# Fitting a helical minibinder to RegA

How do you cover a greasy patch of protein without upsetting the charges around it? That is the problem posed by this site on RegA, from Streptomyces, where hydrophobic side chains lie among arginines and aspartates. Our binder is a 64-residue helical miniprotein. Every structure and every effect on binding here comes from a computational prediction, and none has been measured.

The target: MRHNDRGKDRVRIRGGRLRELRIQRGLHTQRQLAEALGCARSSVTTWEASKSVPRPAMLFRIAALLDASPDDLIDASRVKLKTLRTACGLRQSDMAEALGVAPSTYCDVERQRQAIPDRWFPILAKILSQPESAVRELLSSA

The starting binder: SEEERERRRNQREADIQIFPLLVRLARAGDPEEKRRIIRQAIKIAAEYDDEIAKILLKEFDANQ

Co-folded model of the target and the binder:
């Protein structure tokens, strides 16, 4: 199955920023934050060390508790098509089937050996439950 | 328990739908677009976890 390579995880938590915000709100220990969130202290430890990323809904809870925006807590600058696929729990074969292409064709695009075809964007938008224009922005190259 | 399994399944489903919104939020430059994205994420979370949604809606509305 998938090898979870943290160096290839395109969404990263800004652990230092999380720590700063926690302290600013008077939660002077990681345990205090964990108790306020109802989660394990070890989860807070790994988040602040940037060794794991909170689940999306938990990230919003953390941001609300600390009176911050979720985008202050994450770095999504390296998000790519693979990132979005794996976040949805989909295999490359699932994507190829939905797009009506050979698995090798999908793989080449995901590995950025070929550009994403324009005709894929309506289908990608449906898969991600996002407007097509938003998907184009998510996947545009810098 | 079946209740716990149902809750975990709902949480996973919400996380899948919210993840693209987090990426969009992190890249958005326009404050009004950021607010729309946050509200959309809260609405999805509310469909799967009402207590979280009530907290988030009050907090983000009061600060906007």
């Amino acid at each position: 199955m998938r090898h979870n390579d943290r160096g290839k995880d395109r969404v990263r938590i800004r652990g230092g920023r999380l720590r700063e915000l926690r302290i600013q709100r008077g939660l002077h220990t990681q345990r205090q934050l964990a108790e306020a969130l109802g989660c394990a202290r070890s989860s807070v430890t790994t988040w602040e060390a940037s060794k794991s990323v909170p689940r999306p809904a938990m990230l919003f809870r953390i941001a609300a508790l600390l009176d911050a925006s979720p985008d202050d807590l994450i770095d999504a600058s390296r998000v790519k098509l693979k990132t979005l696929r794996t976040a949805c729990g989909l295999r490359q074969s699932d994507m190829a089937e939905a797009l009506g292409v050979a698995p090798s064709t999908y793989c080449d695009v995901e590995r950025q050996r070929q550009a994403i075809p324009d005709r894929w964007f309506p289908i990608l938008a449906k898969i991600l439950s996002q407007p097509e224009s938003a998907v184009r922005e998510l996947l545009s190259s810098a | 328990s079946e209740e716990e399994r149902e809750r975990r399944r709902n949480q996973r489903e919400a996380d899948i739908q919210i993840f693209p919104l987090l990426v969009r939020l992190a890249r958005a430059g326009d404050p009004e677009e950021k607010r729309r994205i946050i509200r959309q994420a809260i609405k999805i979370a509310a469909e799967y976890d009402d207590e979280i949604a009530k907290i988030l809606l009050k907090e983000f509305d009061a600060n906007q």

We compare each mutant with the reference, meaning the best design so far.

## 1. Arg24Tyr

We begin in helix 1 with Arg24Tyr, which scores below the starting design. The arginine hydrogen-bonds to RegA's Gln130 and rests against its Ala134 and Leu138. Tyrosine keeps only Ala134, so the ring seems a poor substitute for a long, flexible donor.

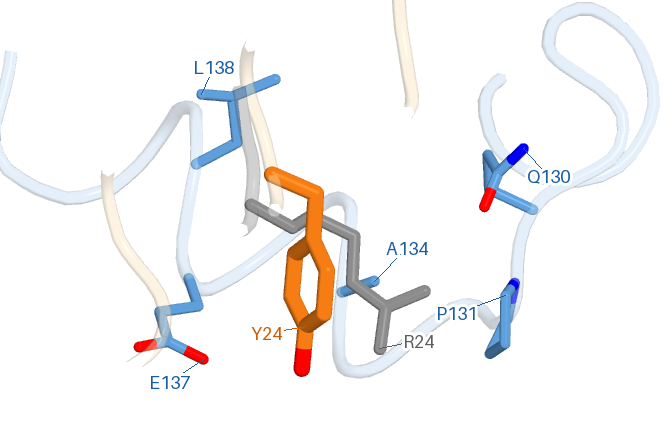
Arg24Tyr, with the old side chain gray, the new one orange, and RegA's Gln130, Ala134 and Leu138 blue. Dashes in these pictures mark polar contacts in a single prediction; the text goes by what most predictions agree on, which may be fewer bonds.

## 2. Ile38His

Ile38His, in helix 2, scores above the reference, and we carry it forward. Both side chains lie against the target's Phe60. Histidine may pair better with an aromatic ring, but the contacts alone don't explain the gain.

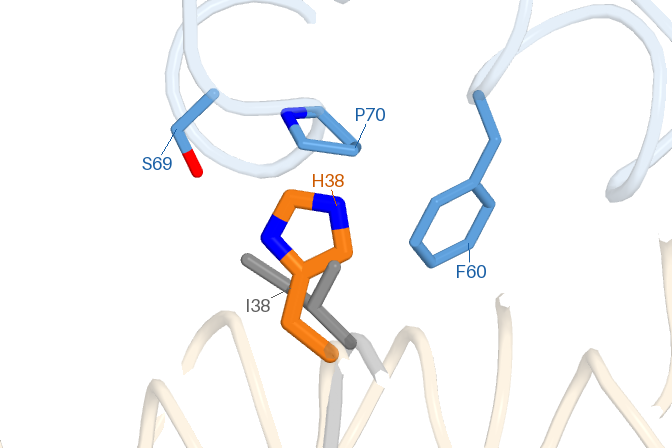
Ile38His beside RegA's Phe60, Ser69 and Pro70.

## 3. Asp15Glu

Asp15Glu adds a single methylene in helix 1, and it scores far below the reference. Aspartate forms a salt bridge with RegA's Arg55 and a hydrogen bond to the backbone of its Ala57. Glutamate still touches the target's Arg55 and Pro56 but makes neither polar interaction. The charge is the same, so reach is probably what matters.

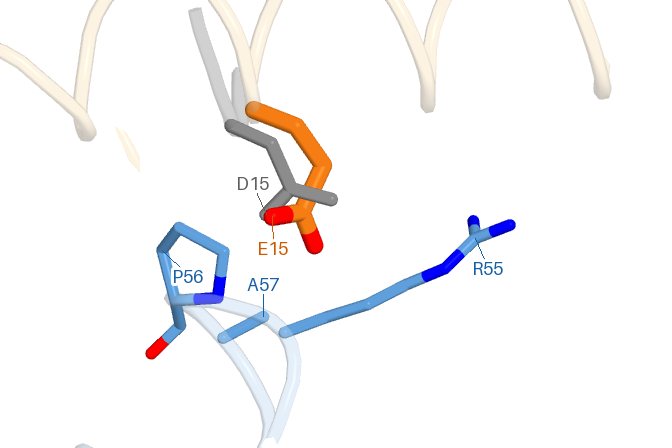
Asp15Glu with the target's Arg55, Pro56 and Ala57.

## 4. Glu59Leu

Moving to helix 3, Glu59Leu scores below the reference. You might expect otherwise, since it removes a negative charge near RegA's Asp67 and adds packing against its Ala63 and Ala64. However, binder residues Leu25 and Ala41 come away from the target's Phe60, which may outweigh the local benefit.

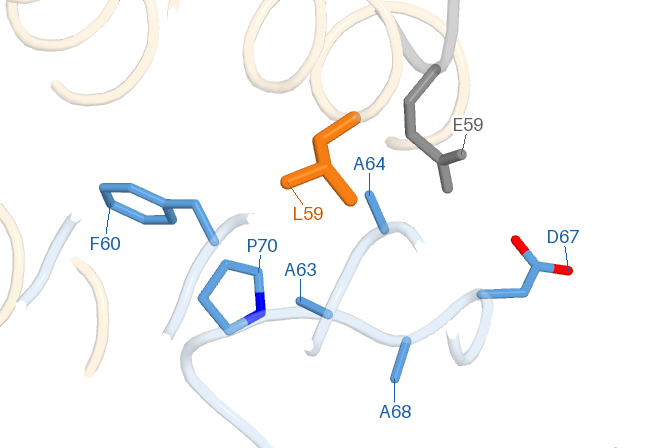
Glu59Leu near RegA's Phe60, Ala63, Ala64 and Asp67.

## 5. Ile18Trp and Arg27Asp

Together, Ile18Trp and Arg27Asp score far below the reference. Both sit in helix 1, where the isoleucine covers RegA's Pro56, Ala57 and Phe60, and the arginine hydrogen-bonds to the target backbone at Ala76, Val79 and Leu138. Aspartate cannot donate such bonds, but this mutant cannot be placed reliably, and we cannot divide the blame.

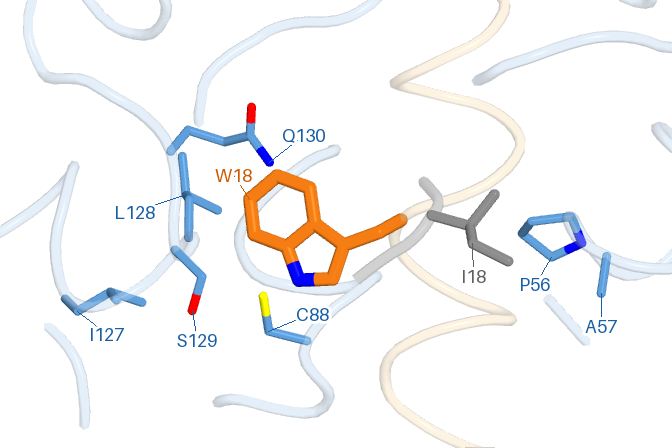
Ile18Trp, with the mutant laid onto the earlier pose, near RegA's Pro56, Ala57, Cys88 and Leu128.

## 6. Leu21Asp and Asp49Leu

The mutant carrying Leu21Asp and Asp49Leu scores far below the reference. The binder's Leu21, in helix 1, only grazes RegA's Gln130, while its loop residue Asp49 has no lasting contact with the target. The prediction finds no dependable binding arrangement for the mutant, and those sparse contacts don't tell us why.

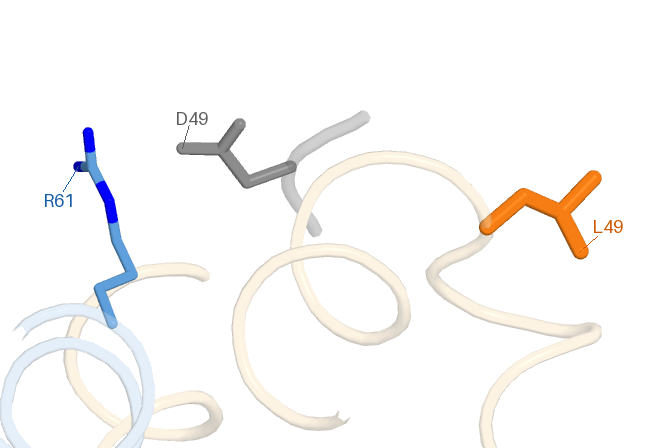
Asp49Leu near RegA's Arg61, with the mutant superposed on the earlier pose.

## 7. Ile18Trp and Ile52Glu

Pair Ile18Trp with Ile52Glu, and the design scores far below the reference. The binder's Ile52, in helix 3, leans on RegA's Arg61. A glutamate there might promise a salt bridge, but the docking is too uncertain to support one. Either change, or both, could be responsible.

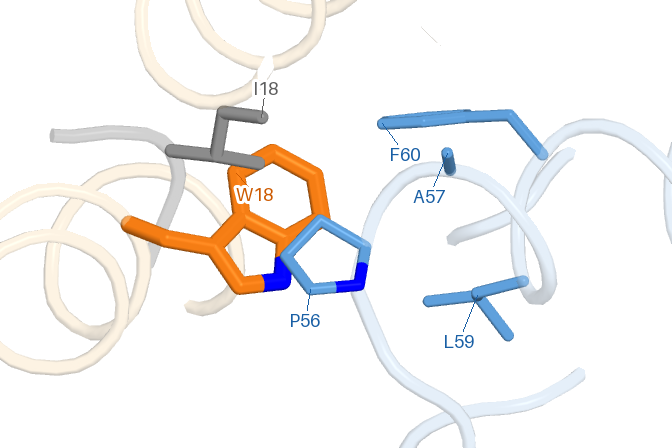
Ile18Trp with the target's Pro56, Ala57, Leu59 and Phe60.

## 8. Leu22Lys

Leu22Lys, in helix 1, scores far below the reference. Leucine nestles among RegA's Leu59, Phe60 and Ile74, whereas the lysine mutant has no well-defined position on the target. The likely cost is stripping water from a charged amine to put it among hydrocarbons.

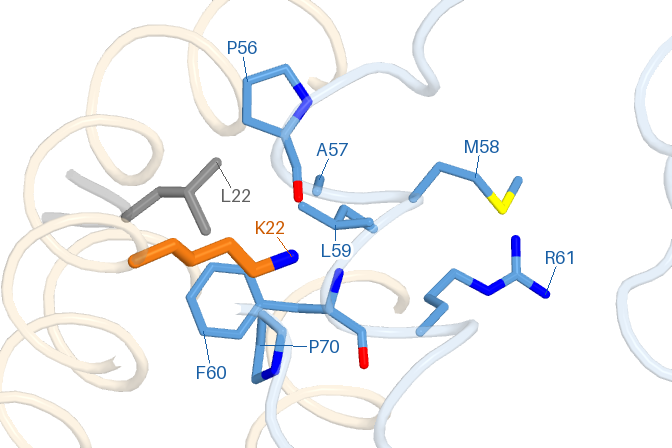
Leu22Lys, with the mutant overlaid on the earlier pose, beside RegA's Pro56, Leu59 and Phe60.

## 9. Phe19Trp

With Phe19Trp, the design scores above the reference and takes its place. This helix 1 position keeps RegA's Val11, Pro56 and Ala87 as neighbours and trades its Thr83 and Leu84 for Val53. The indole also hydrogen-bonds to the backbone of the target's Ala87, which a phenyl ring cannot do. That may explain the gain, even though the binder's Asp15 loses its hydrogen bond.

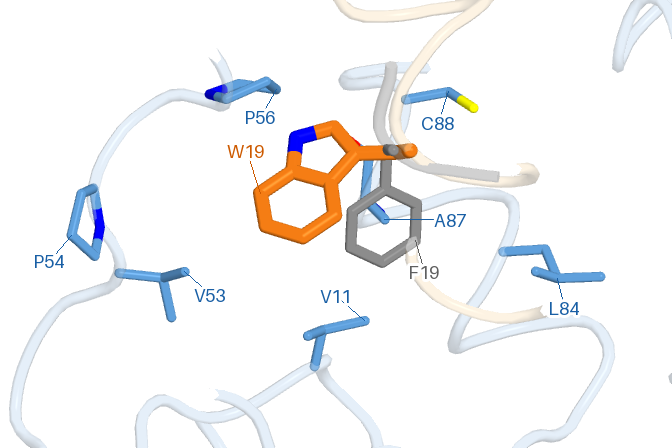
Phe19Trp among RegA's Val11, Val53, Pro56 and Ala87.

## 10. Arg27Tyr

Arg27Tyr scores below our new reference. Arginine hydrogen-bonds to the backbone of RegA's Leu138, while tyrosine bonds to the target backbone at Ala76 and Ser77. Further along helix 1, the binder's Ile16 and Trp19 give up some packing, so the new bonds may come at the expense of the wider fit.

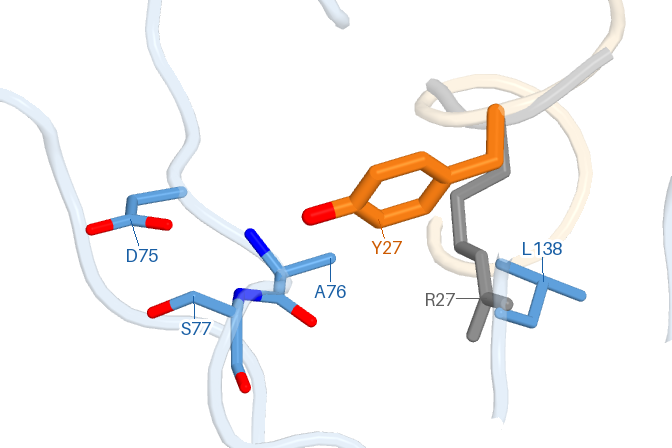
Arg27Tyr, with the old binder laid onto the new pose, near RegA's Ala76, Ser77 and Leu138.

## 11. Arg24Asn

Returning to binder position 24, Arg24Asn scores below the reference. Asparagine preserves the hydrogen bond to RegA's Gln130 and the contact with its Leu138, but misses its Ala134. Recall that tyrosine keeps just the opposite part. Arginine apparently does better because it spans the whole patch.

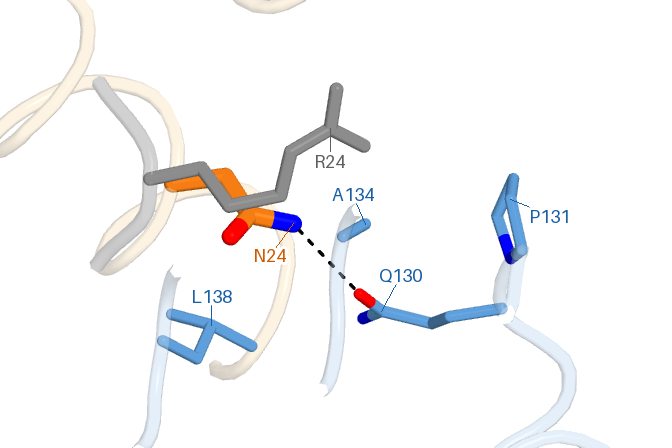
Arg24Asn with the target's Gln130, Ala134 and Leu138.

## 12. Ala26Leu and Ile42Leu

Ala26Leu with Ile42Leu scores above the reference, and both changes stay. In helix 1, Leu26 reaches RegA's Asp71 as well as the Ile74 that alanine touches. In helix 2, position 42 moves from the target's Phe60 to its Arg61 and Ala64. The whole binder shifts, and its Asp15 regains the hydrogen bond to RegA's Ala57. Fuller packing plausibly helps, though we can credit neither change alone.

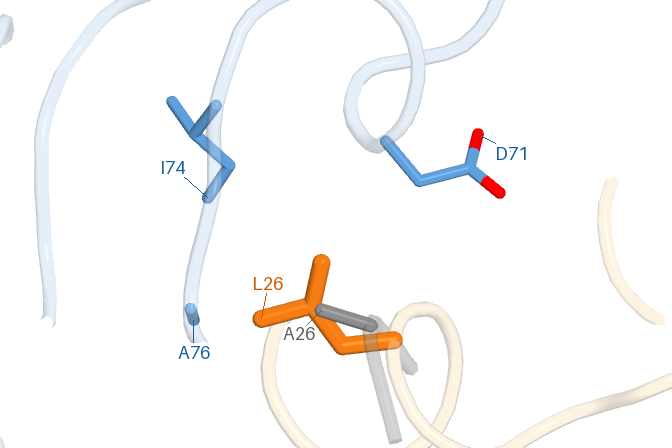
Ala26Leu beside RegA's Asp71, Ile74 and Ala76.

## 13. Ile16Thr and Ala41Glu

Combining Ile16Thr and Ala41Glu gives a mutant that scores below the reference. Threonine, in helix 1, loses isoleucine's contact with RegA's Cys88. Glutamate, in helix 2, still meets the target's Phe60, but brings a charge to a nonpolar ring. The binder's Asp15 also loses its packing and hydrogen bond. Any of these could contribute.

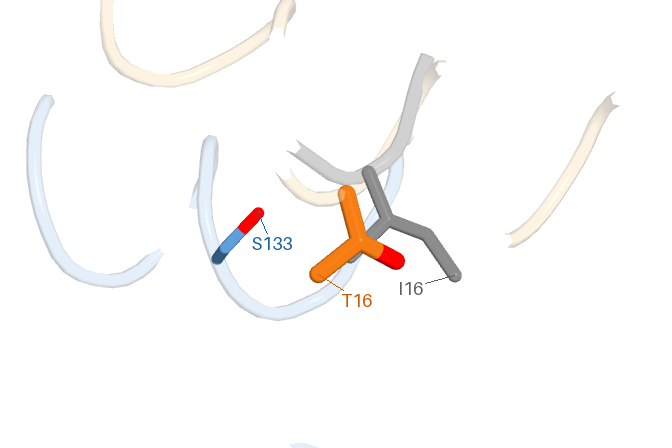
Ile16Thr near RegA's Ser133, with the old binder superposed on the new pose.

## 14. Pro20Asp and Leu56Phe

Pro20Asp plus Leu56Phe scores below the reference. In helix 1, aspartate drops proline's contact with RegA's Gln130. In helix 3, phenylalanine touches the target's Arg61 and Leu65 just as leucine does. Again the binder's Asp15 loses its packing and hydrogen bond, so the cost may be partly indirect.

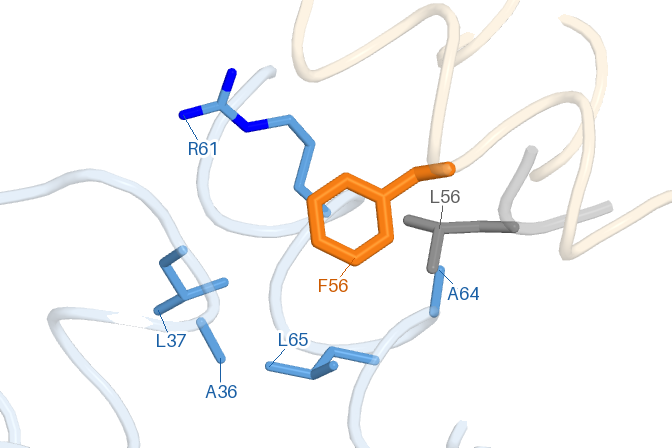
Leu56Phe among RegA's Leu37, Arg61, Ala64 and Leu65.

## 15. Ile18Trp

On its own, Ile18Trp scores below the reference. Tryptophan meets the same target residues as isoleucine: Pro56, Ala57 and Phe60. Its bulk seems to disturb the neighbours, since the binder's Asp15 loses its hydrogen bond and its Leu25 leaves RegA's Phe60. The steeper falls of mutants 5 and 7 may owe something to their other changes, although the reference differs.

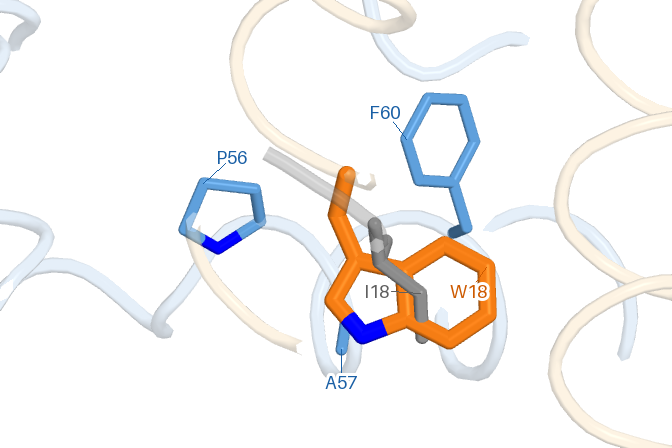
Ile18Trp against RegA's Pro56, Ala57 and Phe60.

## 16. Ile16Thr and Leu22Met

Ile16Thr with Leu22Met scores about level with the reference, which we keep. This time threonine holds the contact with RegA's Cys88. Methionine retains leucine's partners on the target, Leu59, Phe60 and Ile74, and adds Val11. That pocket appears to tolerate another hydrophobic side chain.

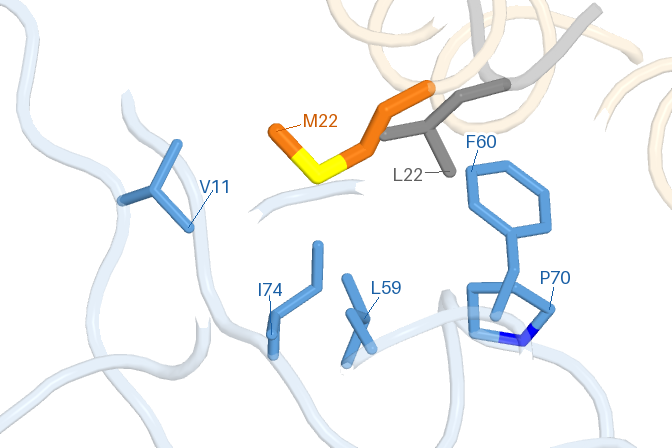
Leu22Met among the target's Val11, Leu59, Phe60 and Ile74.

## What RegA asks of a binder

The best design carries Phe19Trp, Ala26Leu, Ile38His and Ile42Leu. It scores far above the start, and its interface is predicted with confidence.

Its sequence: SEEERERRRNQREADIQIWPLLVRLLRAGDPEEKRRIHRQALKIAAEYDDEIAKILLKEFDANQ

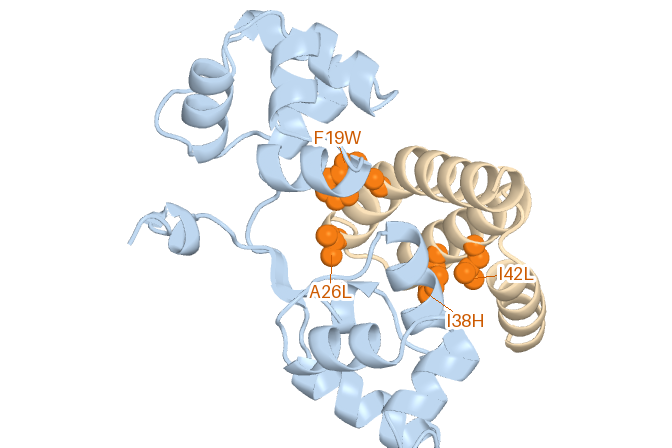
The final complex, with RegA pale blue, the binder pale orange, and side chains that differ from the start as orange spheres.

The predictions favor a hydrophobic face on binder helix 1. That means isoleucine over tryptophan at 18, tryptophan over phenylalanine at 19, and leucine or perhaps methionine at 22. Leucines at 26 and 42 are favored as a pair. From helix 2, histidine is preferred to isoleucine at 38, and in the final model it both packs against RegA's Phe60 and hydrogen-bonds to that residue's backbone.

Around this core, the predictions favor polar side chains of suitable reach. Keep the binder's short Asp15 against RegA's Arg55 and Ala57, and keep arginines at binder positions 24 and 27, although their hydrogen bonds do not persist in the final model. That model also pairs the binder's Lys34 and Asp50 with the target's Asp71 and Arg61, respectively, in salt bridges that no mutant tests directly.

For better predicted binding, avoid lysine in the pocket at binder position 22, extra length at 15 and a bulky ring at 18. And whenever a change adds a local contact, check what the rest of the interface gives up.